Substitutions in a minibinder directed at a PIG-L family deacetylase

The target was a PIG-L family deacetylase from the Terrabacteria group.

Target sequence: MRRDGQRLMVVMPHPDDECFGCASTIARYGSEGATVSLLTMTRGGAGLWNGRAAGDLRRLTDVREFELRDAAAELGVHFLEVFDYPDGALERVEEVDEVRDRFLGDIVRCLRSHRPQVVVTFGPEGAYGHPDHKVVSRMTVQACTLSGDPAAAELEGLALGIAPWSPSKLYFQTATTMTAESLRLPPQPPITTRISVRGFEEAKLRAFSHHRTQTQEWEPLRKFVTGQGDTEVFSLVGAVGNLSEEDLFAGVET

Starting binder: DDDDDEYIELLRELKEAIDDLYEDVRKDRKGDGDEEDIILVSQAWKLFSRLFLWLMFGPDDDDFDEAVDELEDYLRSLRRRRRRR

Here is the predicted structure of the unmutated complex.
């Protein structure tokens, strides 16, 4: 089936996040004709360099941005937007009004520019509970609301210059087998949507192979790919009842 | 499974240890050391994510135990560093 006119946006905190829970969906939908945008809010400067602390954090961020661009290209991402918010400190970004509003404004600008009908980010539990994942989850929810409001106060003083846009759907990429309650995390919404990624299972590994500073994650990812199989799962924000979907664009007019 | 319950409890304890250190570091308003400590705690999250992935898919026990030891050693080192400050 051709996906001409379908526009998907994925919002993630760190380089390599694009390779895990939704990578195969990105690759499948792009191959079927959807336009995919990826926003990565940091350059990964708090990461390890192949299991060791980086000696020069600016060099690490430059290398990881390069790796991210190659990984995004491997997945078939059409538009990559990379920001330099501080890795490991996004709660501080969220706490400072001017910086928070700039962060929101960056996402809103991308929403209004790329006009996605469907947006994907982390759930409120932040997968394994990383604070940056939780912040990007909350901020993406807020940005999706603000993007449709031409007069939002949070956007005052930002020169967006682009017509408002409201995505039709927002999804959380969710954990499949271990619940937020087991790790005492914020509640996650139930899984509503199961996407077949048959024929695209290896896309995660191909994309991750470009993250050459993160090679210690290769074997865990390989086991994750084997265990996850041919399905990626999502939770539709605001869903009620026992919704069961097999396509992120179900019910979406393009 | 009883073995899975023990691993979940271990992950919960390690996560709580990281959360506690993260909150201590985040609320500490001291200069350069404060920023470096935030970065180091974020590295602990990276090590923790490996354990999370291993548990989800039934890891090789040797690999899981090694990852646990690595994270525990790292957290111990980080706590010693903060006490000396």
């Amino acid at each position: 089936m051709r996906r001409d006119g379908q526009r998907l946006m994925v919002v993630m905190p760190h380089p390599d996040d694009e390779c895990f829970g939704c990578a195969s969906t990105i690759a499948r939908y792009g191959s079927e004709g959807a336009t995919v945008s990826l926003l990565t809010m940091t350059r990964g400067g708090a990461g390890l360099w192949n299991g060791r602390a980086a000696g020069d954090l600016r060099r690490l961020t430059d290398v990881r941005e390069f790796e991210l661009r190659d990984a995004a290209a491997e997945l078939g991402v059409h538009f990559l937007e990379v920001f330099d918010y501080p890795d490991g400190a996004l709660e501080r970004v969220e706490e400072v009004d001017e910086v928070r509003d700039r962060f929101l404004g960056d996402i809103v600008r991308c929403l209004r520019s790329h006009r996605p009908q469907v947006v994907v980010t982390f759930g409120p539990e932040g997968a394994y509970g990383h604070p940056d994942h939780k912040v990007v989850s909350r901020m993406t929810v807020q940005a999706c609301t603000l993007s449709g409001d031409p007069a939002a106060a949070e956007l005052e003083g930002l020169a967006l210059g682009i017509a408002p846009w409201s995505p039709s759907k927002l999804y959380f990429q969710t954990a499949t087998t271990m619940t937020a309650e087991s790790l005492r995390l914020p509640p996650q919404p139930p899984i509503t949507t199961r996407i077949s990624v048959r024929g695209f299972e290896e896309a995660k590994l191909r994309a991750f192979s470009h993250h050459r500073t993160q090679t210690q994650e290769w074997e865990p990812l390989r086991k994750f790919v084997t265990g996850q199989g041919d399905t990626e799962v999502f939770s539709l924000v605001g869903a009620v009842g026992n919704l069961s979907e097999e396509d992120l664009f179900a019910g979406v007019e393009t | 499974d009883d073995d899975d319950d023990e691993y979940i409890e271990l992950l919960r304890e390690l996560k709580e240890a990281i959360d506690d250190l993260y909150e201590d570091v985040r609320k500490d308003r001291k200069g350069d050391g404060d920023e470096e400590d935030i970065i180091l705690v974020s590295q602990a999250w990276k090590l923790f994510s490996r354990l999370f992935l291993w548990l989800m898919f039934g890891p090789d026990d040797d690999d899981f135990d090694e990852a646990v030891d690595e994270l525990e050693d790292y957290l111990r080192s980080l706590r010693r560093r903060r006490r000396r400050r």

All structures and binding outcomes were computed predictions, not measurements.

The first variant carried W45Y and W54Y, in the binder's second helix. Trp45 had lain against target Tyr128, Gly129, His130 and Pro131, and Trp54 against target Pro220 and Lys223. The variant was predicted to bind more strongly than the starting design and became the incumbent. Tyr45 kept His130 and Pro131, Tyr54 kept its partners, and binder Asp60 gained a salt bridge to Lys223. Smaller rings may have let the helix settle better, although neither substitution was tested alone.

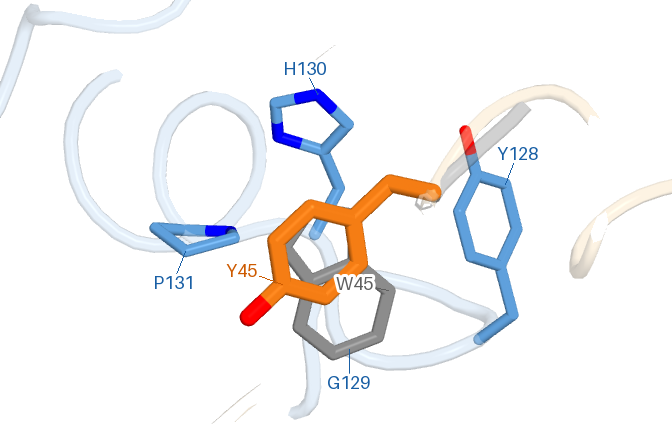
W45Y beside target Tyr128, Gly129, His130 and Pro131, with the old side chain gray, the new one orange and target residues blue. Here and below, any dashes link polar atoms that lie close in one sampled model; only those that persist from model to model count as bonds in the text.

F48Y and R50K altered the same helix, where Phe48 had touched target Tyr128 and Leu183, and Arg50 target Gln216 and Pro220. The computed outcome was a steep decline in binding. The variant could not be placed reliably, so its contacts offered no explanation. Burying a hydroxyl beside Leu183 could have been costly, as could losing arginine's reach.

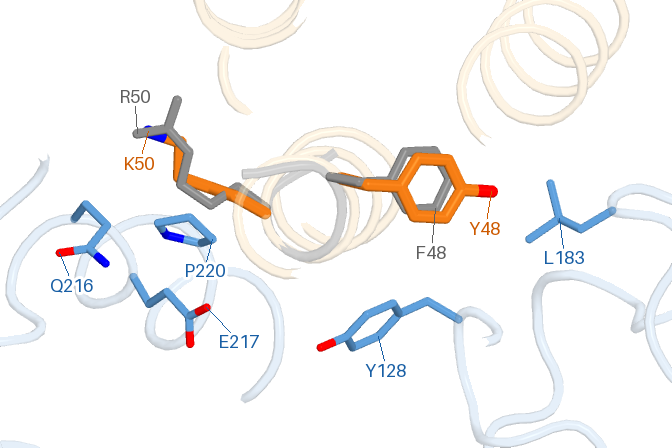
R50K and F48Y, overlaid on the earlier pose, with target Tyr128, Leu183, Gln216, Glu217 and Pro220.

L53F and L55A replaced leucines that had met target Phe20, Pro220 and Phe224 (Leu53) and target Met178 (Leu55). With both, the modelled binder held the target about as firmly as the incumbent. Phe53 added target Tyr128 to the leucine's partners, while Ala55 only grazed Met178. The hydrophobic patch apparently had room for a ring, though a gain and a loss may have cancelled.

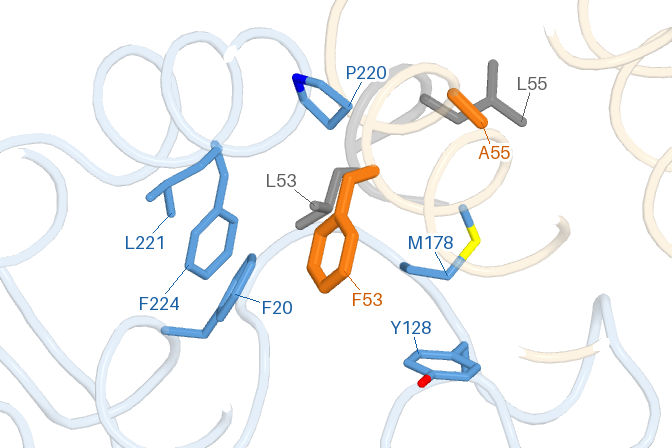
L53F and L55A with target Phe20, Tyr128, Met178, Pro220 and Phe224.

R12L was paired with L47K. Arg12, in the binder's first helix, had hydrogen-bonded to the backbone of target Ser182 and lain against the like-charged Arg184; Leu47 had touched target Leu48. Predicted binding seemed about as strong as the incumbent's. Leu12 rested on target Leu183 and Arg184, and Lys47 found no lasting partner. Relief from charge repulsion may have offset the lost contacts.

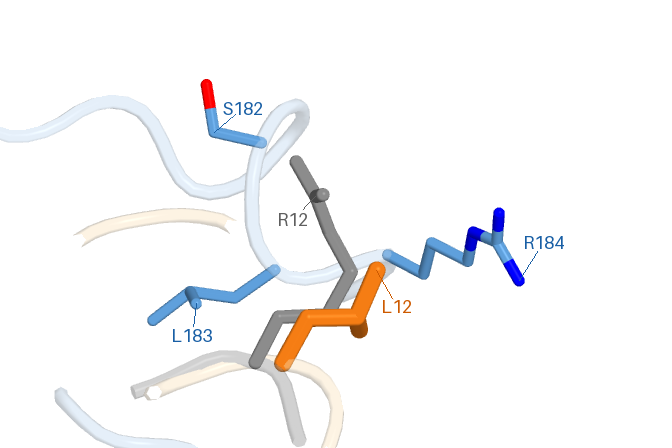
R12L with target Ser182, Leu183 and Arg184.

R26K and S42N followed. Binder Arg26 had formed salt bridges with target Glu91 and Glu95 and a backbone hydrogen bond with Arg92, while Ser42 had brushed target Ala46, Asp87 and Gly88. The predicted outcome was essentially no change. Lys26 retained only Glu91, but Asn42 hydrogen-bonded to Asp87, target His130 and the Ala46 backbone, perhaps trading one set of polar contacts for another.

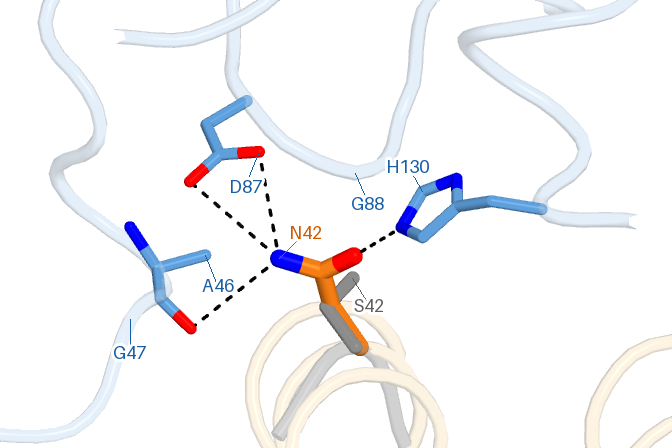
S42N with target Ala46, Gly47, Asp87, Gly88 and His130.

L11V and I38V shortened binder side chains that had touched target Met178 (Leu11) and target Gly88 and Arg92 (Ile38). With these, the binder was expected to hold about as firmly as before. Val11 fell out of steady contact and Val38 shifted to target Ala89, suggesting that neither position needed its full bulk.

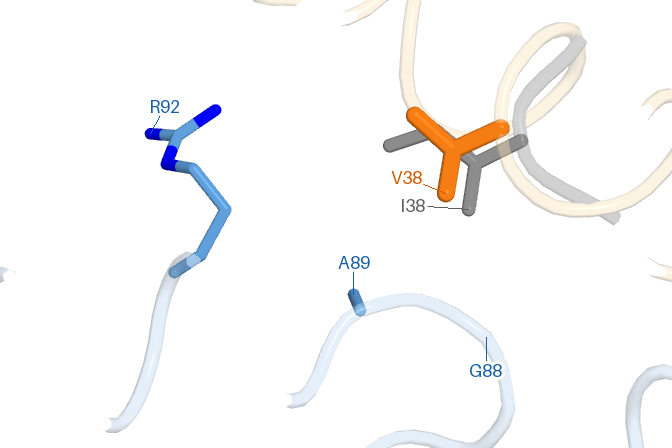
I38V with target Gly88, Ala89 and Arg92.

R50F and L53Q changed the binder's Arg50, beside target Gln216 and Pro220, and Leu53, against target Phe20, Pro220 and Phe224. This variant was predicted to bind far less strongly than the incumbent. Phe50 added target Glu217, whereas Gln53 lost both phenylalanines. A polar amide probably suited that hydrophobic patch poorly, though removing a positive charge near Glu217 may also have mattered.

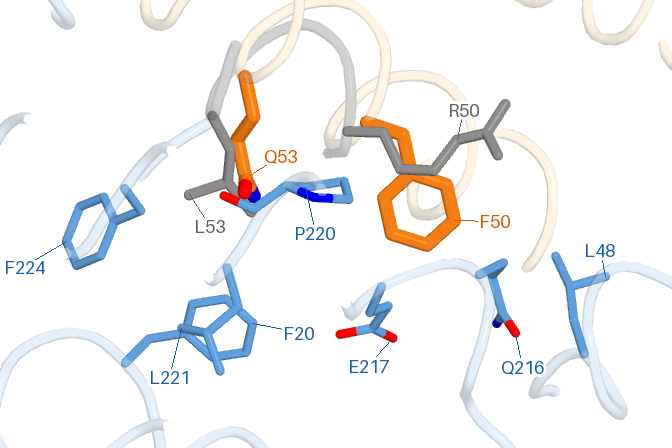
L53Q and R50F with target Phe20, Gln216, Glu217, Pro220 and Phe224.

Y22S was combined with R26K in the first helix. Tyr22 had hydrogen-bonded to target Glu91 and lain against it and Pro131, while Arg26 had bridged to target Glu91 and Glu95. The computed result was a decline in binding. Ser22 made no lasting contact, and Lys26 again kept only Glu91. Since R26K had been tolerated alongside S42N, losing the tyrosine was the likelier cause.

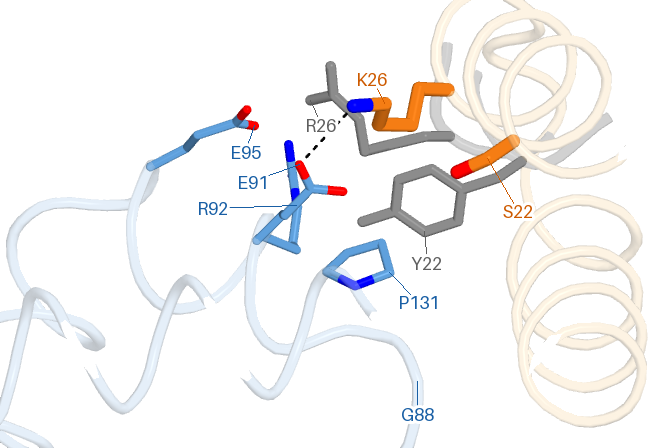
R26K and Y22S with target Glu91, Arg92, Glu95 and Pro131.

R12W and K46L removed two positive charges. Binder Arg12 had contacted target Ser182 and Arg184; Lys46 had formed a salt bridge with target Asp16 and touched Glu217, close to Arg64. With both substitutions, the modelled binder held the target much less firmly. Trp12 spread across target Tyr128 and Leu183 through Pro186, while Leu46 moved to target Gly47 and Leu48. Leaving acidic residues without their lysine partner was a plausible cause, although the bulky tryptophan could also have disturbed the fit.

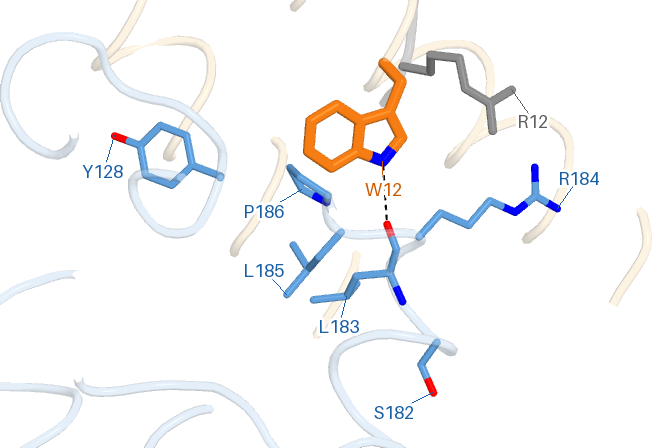
R12W with target Tyr128 and Ser182 through Pro186.

L11G and R12K altered neighbouring binder residues that had met target Met178 and target Ser182 and Arg184, respectively. Predicted binding seemed level with the incumbent's. Gly11 merely brushed target Leu183, and Lys12 lay against Leu183 and Arg184 without the backbone hydrogen bond. These first-helix contacts again appeared dispensable.

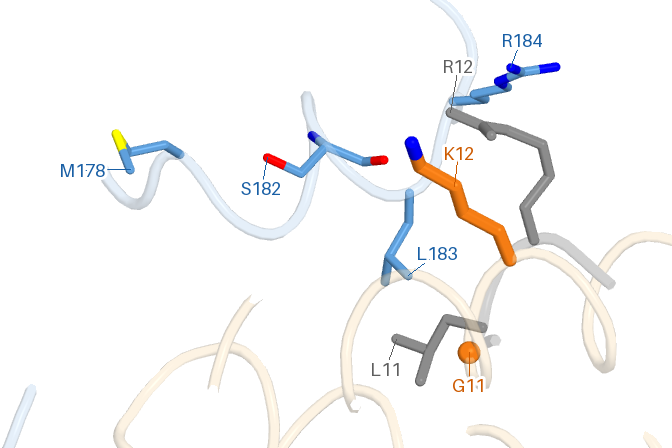
R12K and L11G with target Met178, Ser182, Leu183 and Arg184.

D34Q and S49G came next. In the second helix, Asp34 had formed a salt bridge with target Arg92, and Ser49 had touched target Tyr128 and hydrogen-bonded to Glu217. The computed outcome was no appreciable change. Gln34 only grazed Arg92, as Gly49 did Tyr128. The lost bonds may have been worth little, or were offset by a new salt bridge between binder Asp61 and target Lys223.

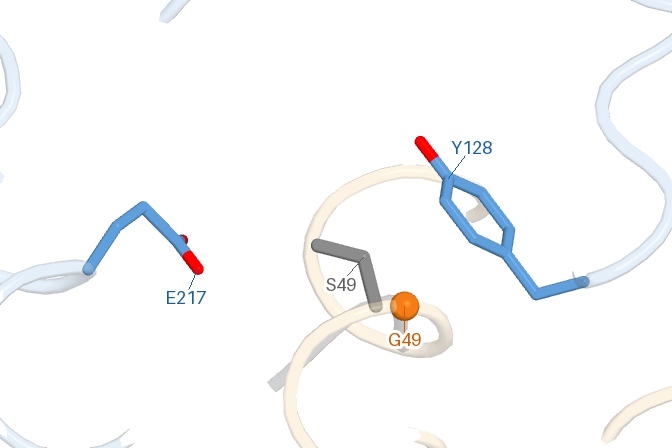
S49G with target Tyr128 and Glu217.

R50K was then paired with M56Q. Binder Arg50 had touched target Gln216 and Pro220; Met56 had lain against target Phe224, with a backbone hydrogen bond to Thr177. With this pair, the binder was predicted to hold more firmly, and the variant became the incumbent. Lys50 kept only Pro220. Gln56 lay against Thr177, Phe224 and target Gly227, and hydrogen-bonded to the Phe224 backbone and target Gln228. Its amide plausibly satisfied polar groups that methionine could not, though its effect was not isolated. The result also made F48Y the likelier cause of the second variant's decline.

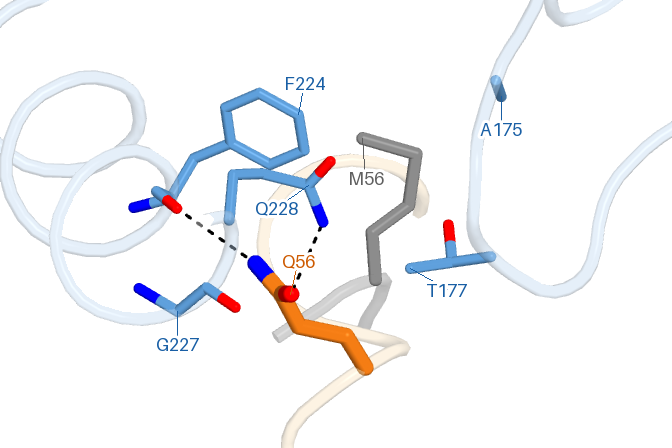
M56Q with target Ala175, Thr177, Phe224, Gly227 and Gln228.

Y22W and Q56M were made on this new incumbent, in which Tyr22 met target Glu91 and Pro131, and Gln56 hydrogen-bonded to target Phe224 and Gln228. Predicted binding appeared far weaker. Trp22 preserved the tyrosine's contacts, whereas Met56 touched target Ala175, Thr179 and Phe224 without hydrogen bonding. This supported a role for the glutamine, although a cost from the larger ring could not be excluded.

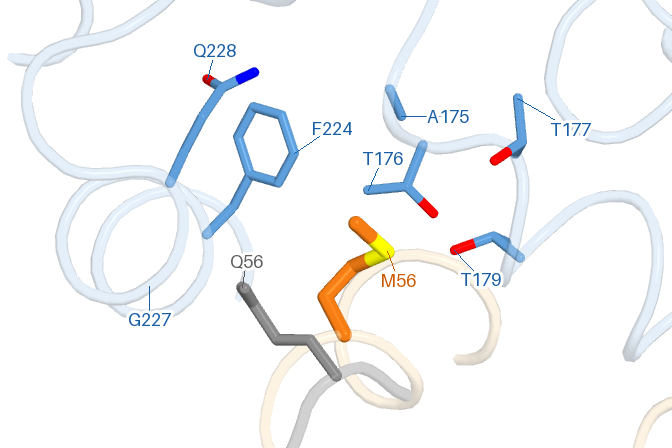
Q56M with target Ala175, Thr177, Thr179, Phe224, Gly227 and Gln228.

R12L was combined with S42D. Binder Arg12 had again contacted target Ser182 and Arg184, and Ser42 target Ala46. The modelled outcome was little change in binding. Leu12 rested on target Leu183 and Arg184. Asp42 hydrogen-bonded to target His130 but sat near the like-charged Asp87, effects that may have balanced.

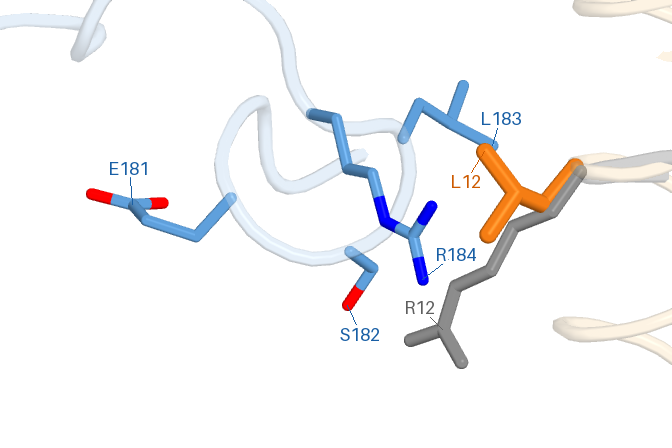
R12L with target Glu181, Ser182, Leu183 and Arg184.

D34Q was paired with I39R. In this incumbent Asp34 had no lasting partner, while Ile39 lay against target Ala46, Leu48 and Leu57. With both, the binder was expected to hold less firmly. Gln34 hydrogen-bonded to target Arg92, but Arg39 lost Leu48, and binder Lys46 lost a salt bridge to target Glu217. D34Q had been tolerated earlier, so placing a charge on a nonpolar patch was the more probable cause.

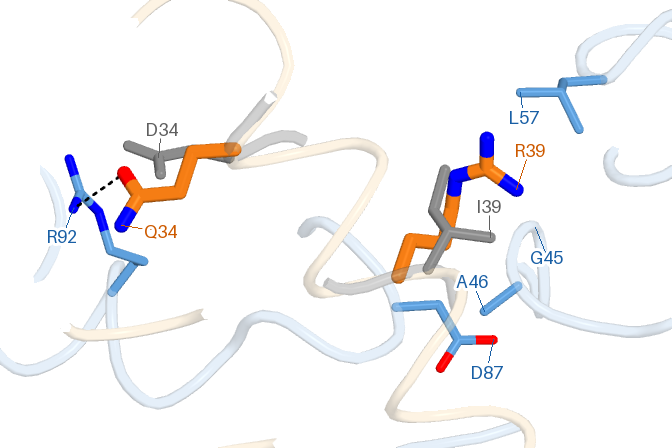
I39R and D34Q, with the old binder overlaid on the new pose, near target Gly45, Ala46, Leu57, Asp87 and Arg92.

The best design overall carried W45Y, R50K, W54Y and M56Q. It had a confidently modelled interface and was predicted to bind far more strongly than the starting design.

Final binder: DDDDDEYIELLRELKEAIDDLYEDVRKDRKGDGDEEDIILVSQAYKLFSKLFLYLQFGPDDDDFDEAVDELEDYLRSLRRRRRRR

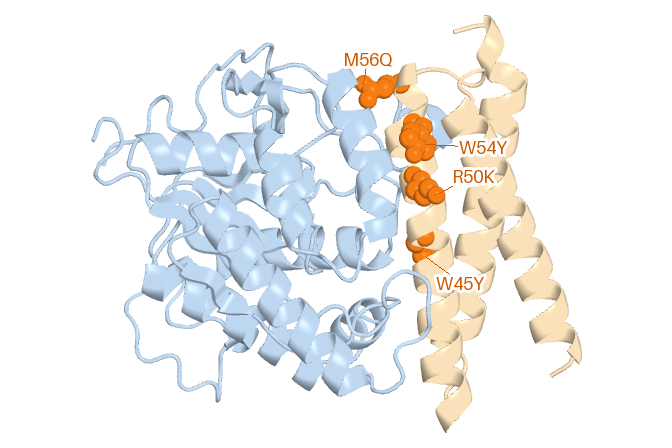
The final complex, with the target pale blue, the binder pale orange and side chains that differ from the start as orange spheres.

Because substitutions came in pairs, preferences at single positions remained inferences. The predictions favored a second helix that matched nonpolar side chains to the target's hydrophobic patches: Ile39 against target Ala46, Leu48 and Leu57, Phe48 against target Tyr128 and Leu183, and leucine or phenylalanine at 53 against target Phe20, Pro220 and Phe224. Tyrosines at binder positions 45 and 54 were favored together over tryptophans. The favored polar residues were binder Gln56, bonding to target Gln228 and the Phe224 backbone, Lys46 near target Asp16 and Glu217, and a basic residue at 50. In the first helix, Tyr22 was preferred against target Glu91 and Pro131.

Binder positions 11, 12, 26, 34, 38, 42, 47, 49 and 55 tolerated at least some change. The predictions argued against added polarity at 39, 48 or 53, hydrophobic replacements at 46, 50 or 56, serine or possibly tryptophan at 22, and possibly tryptophan at 12.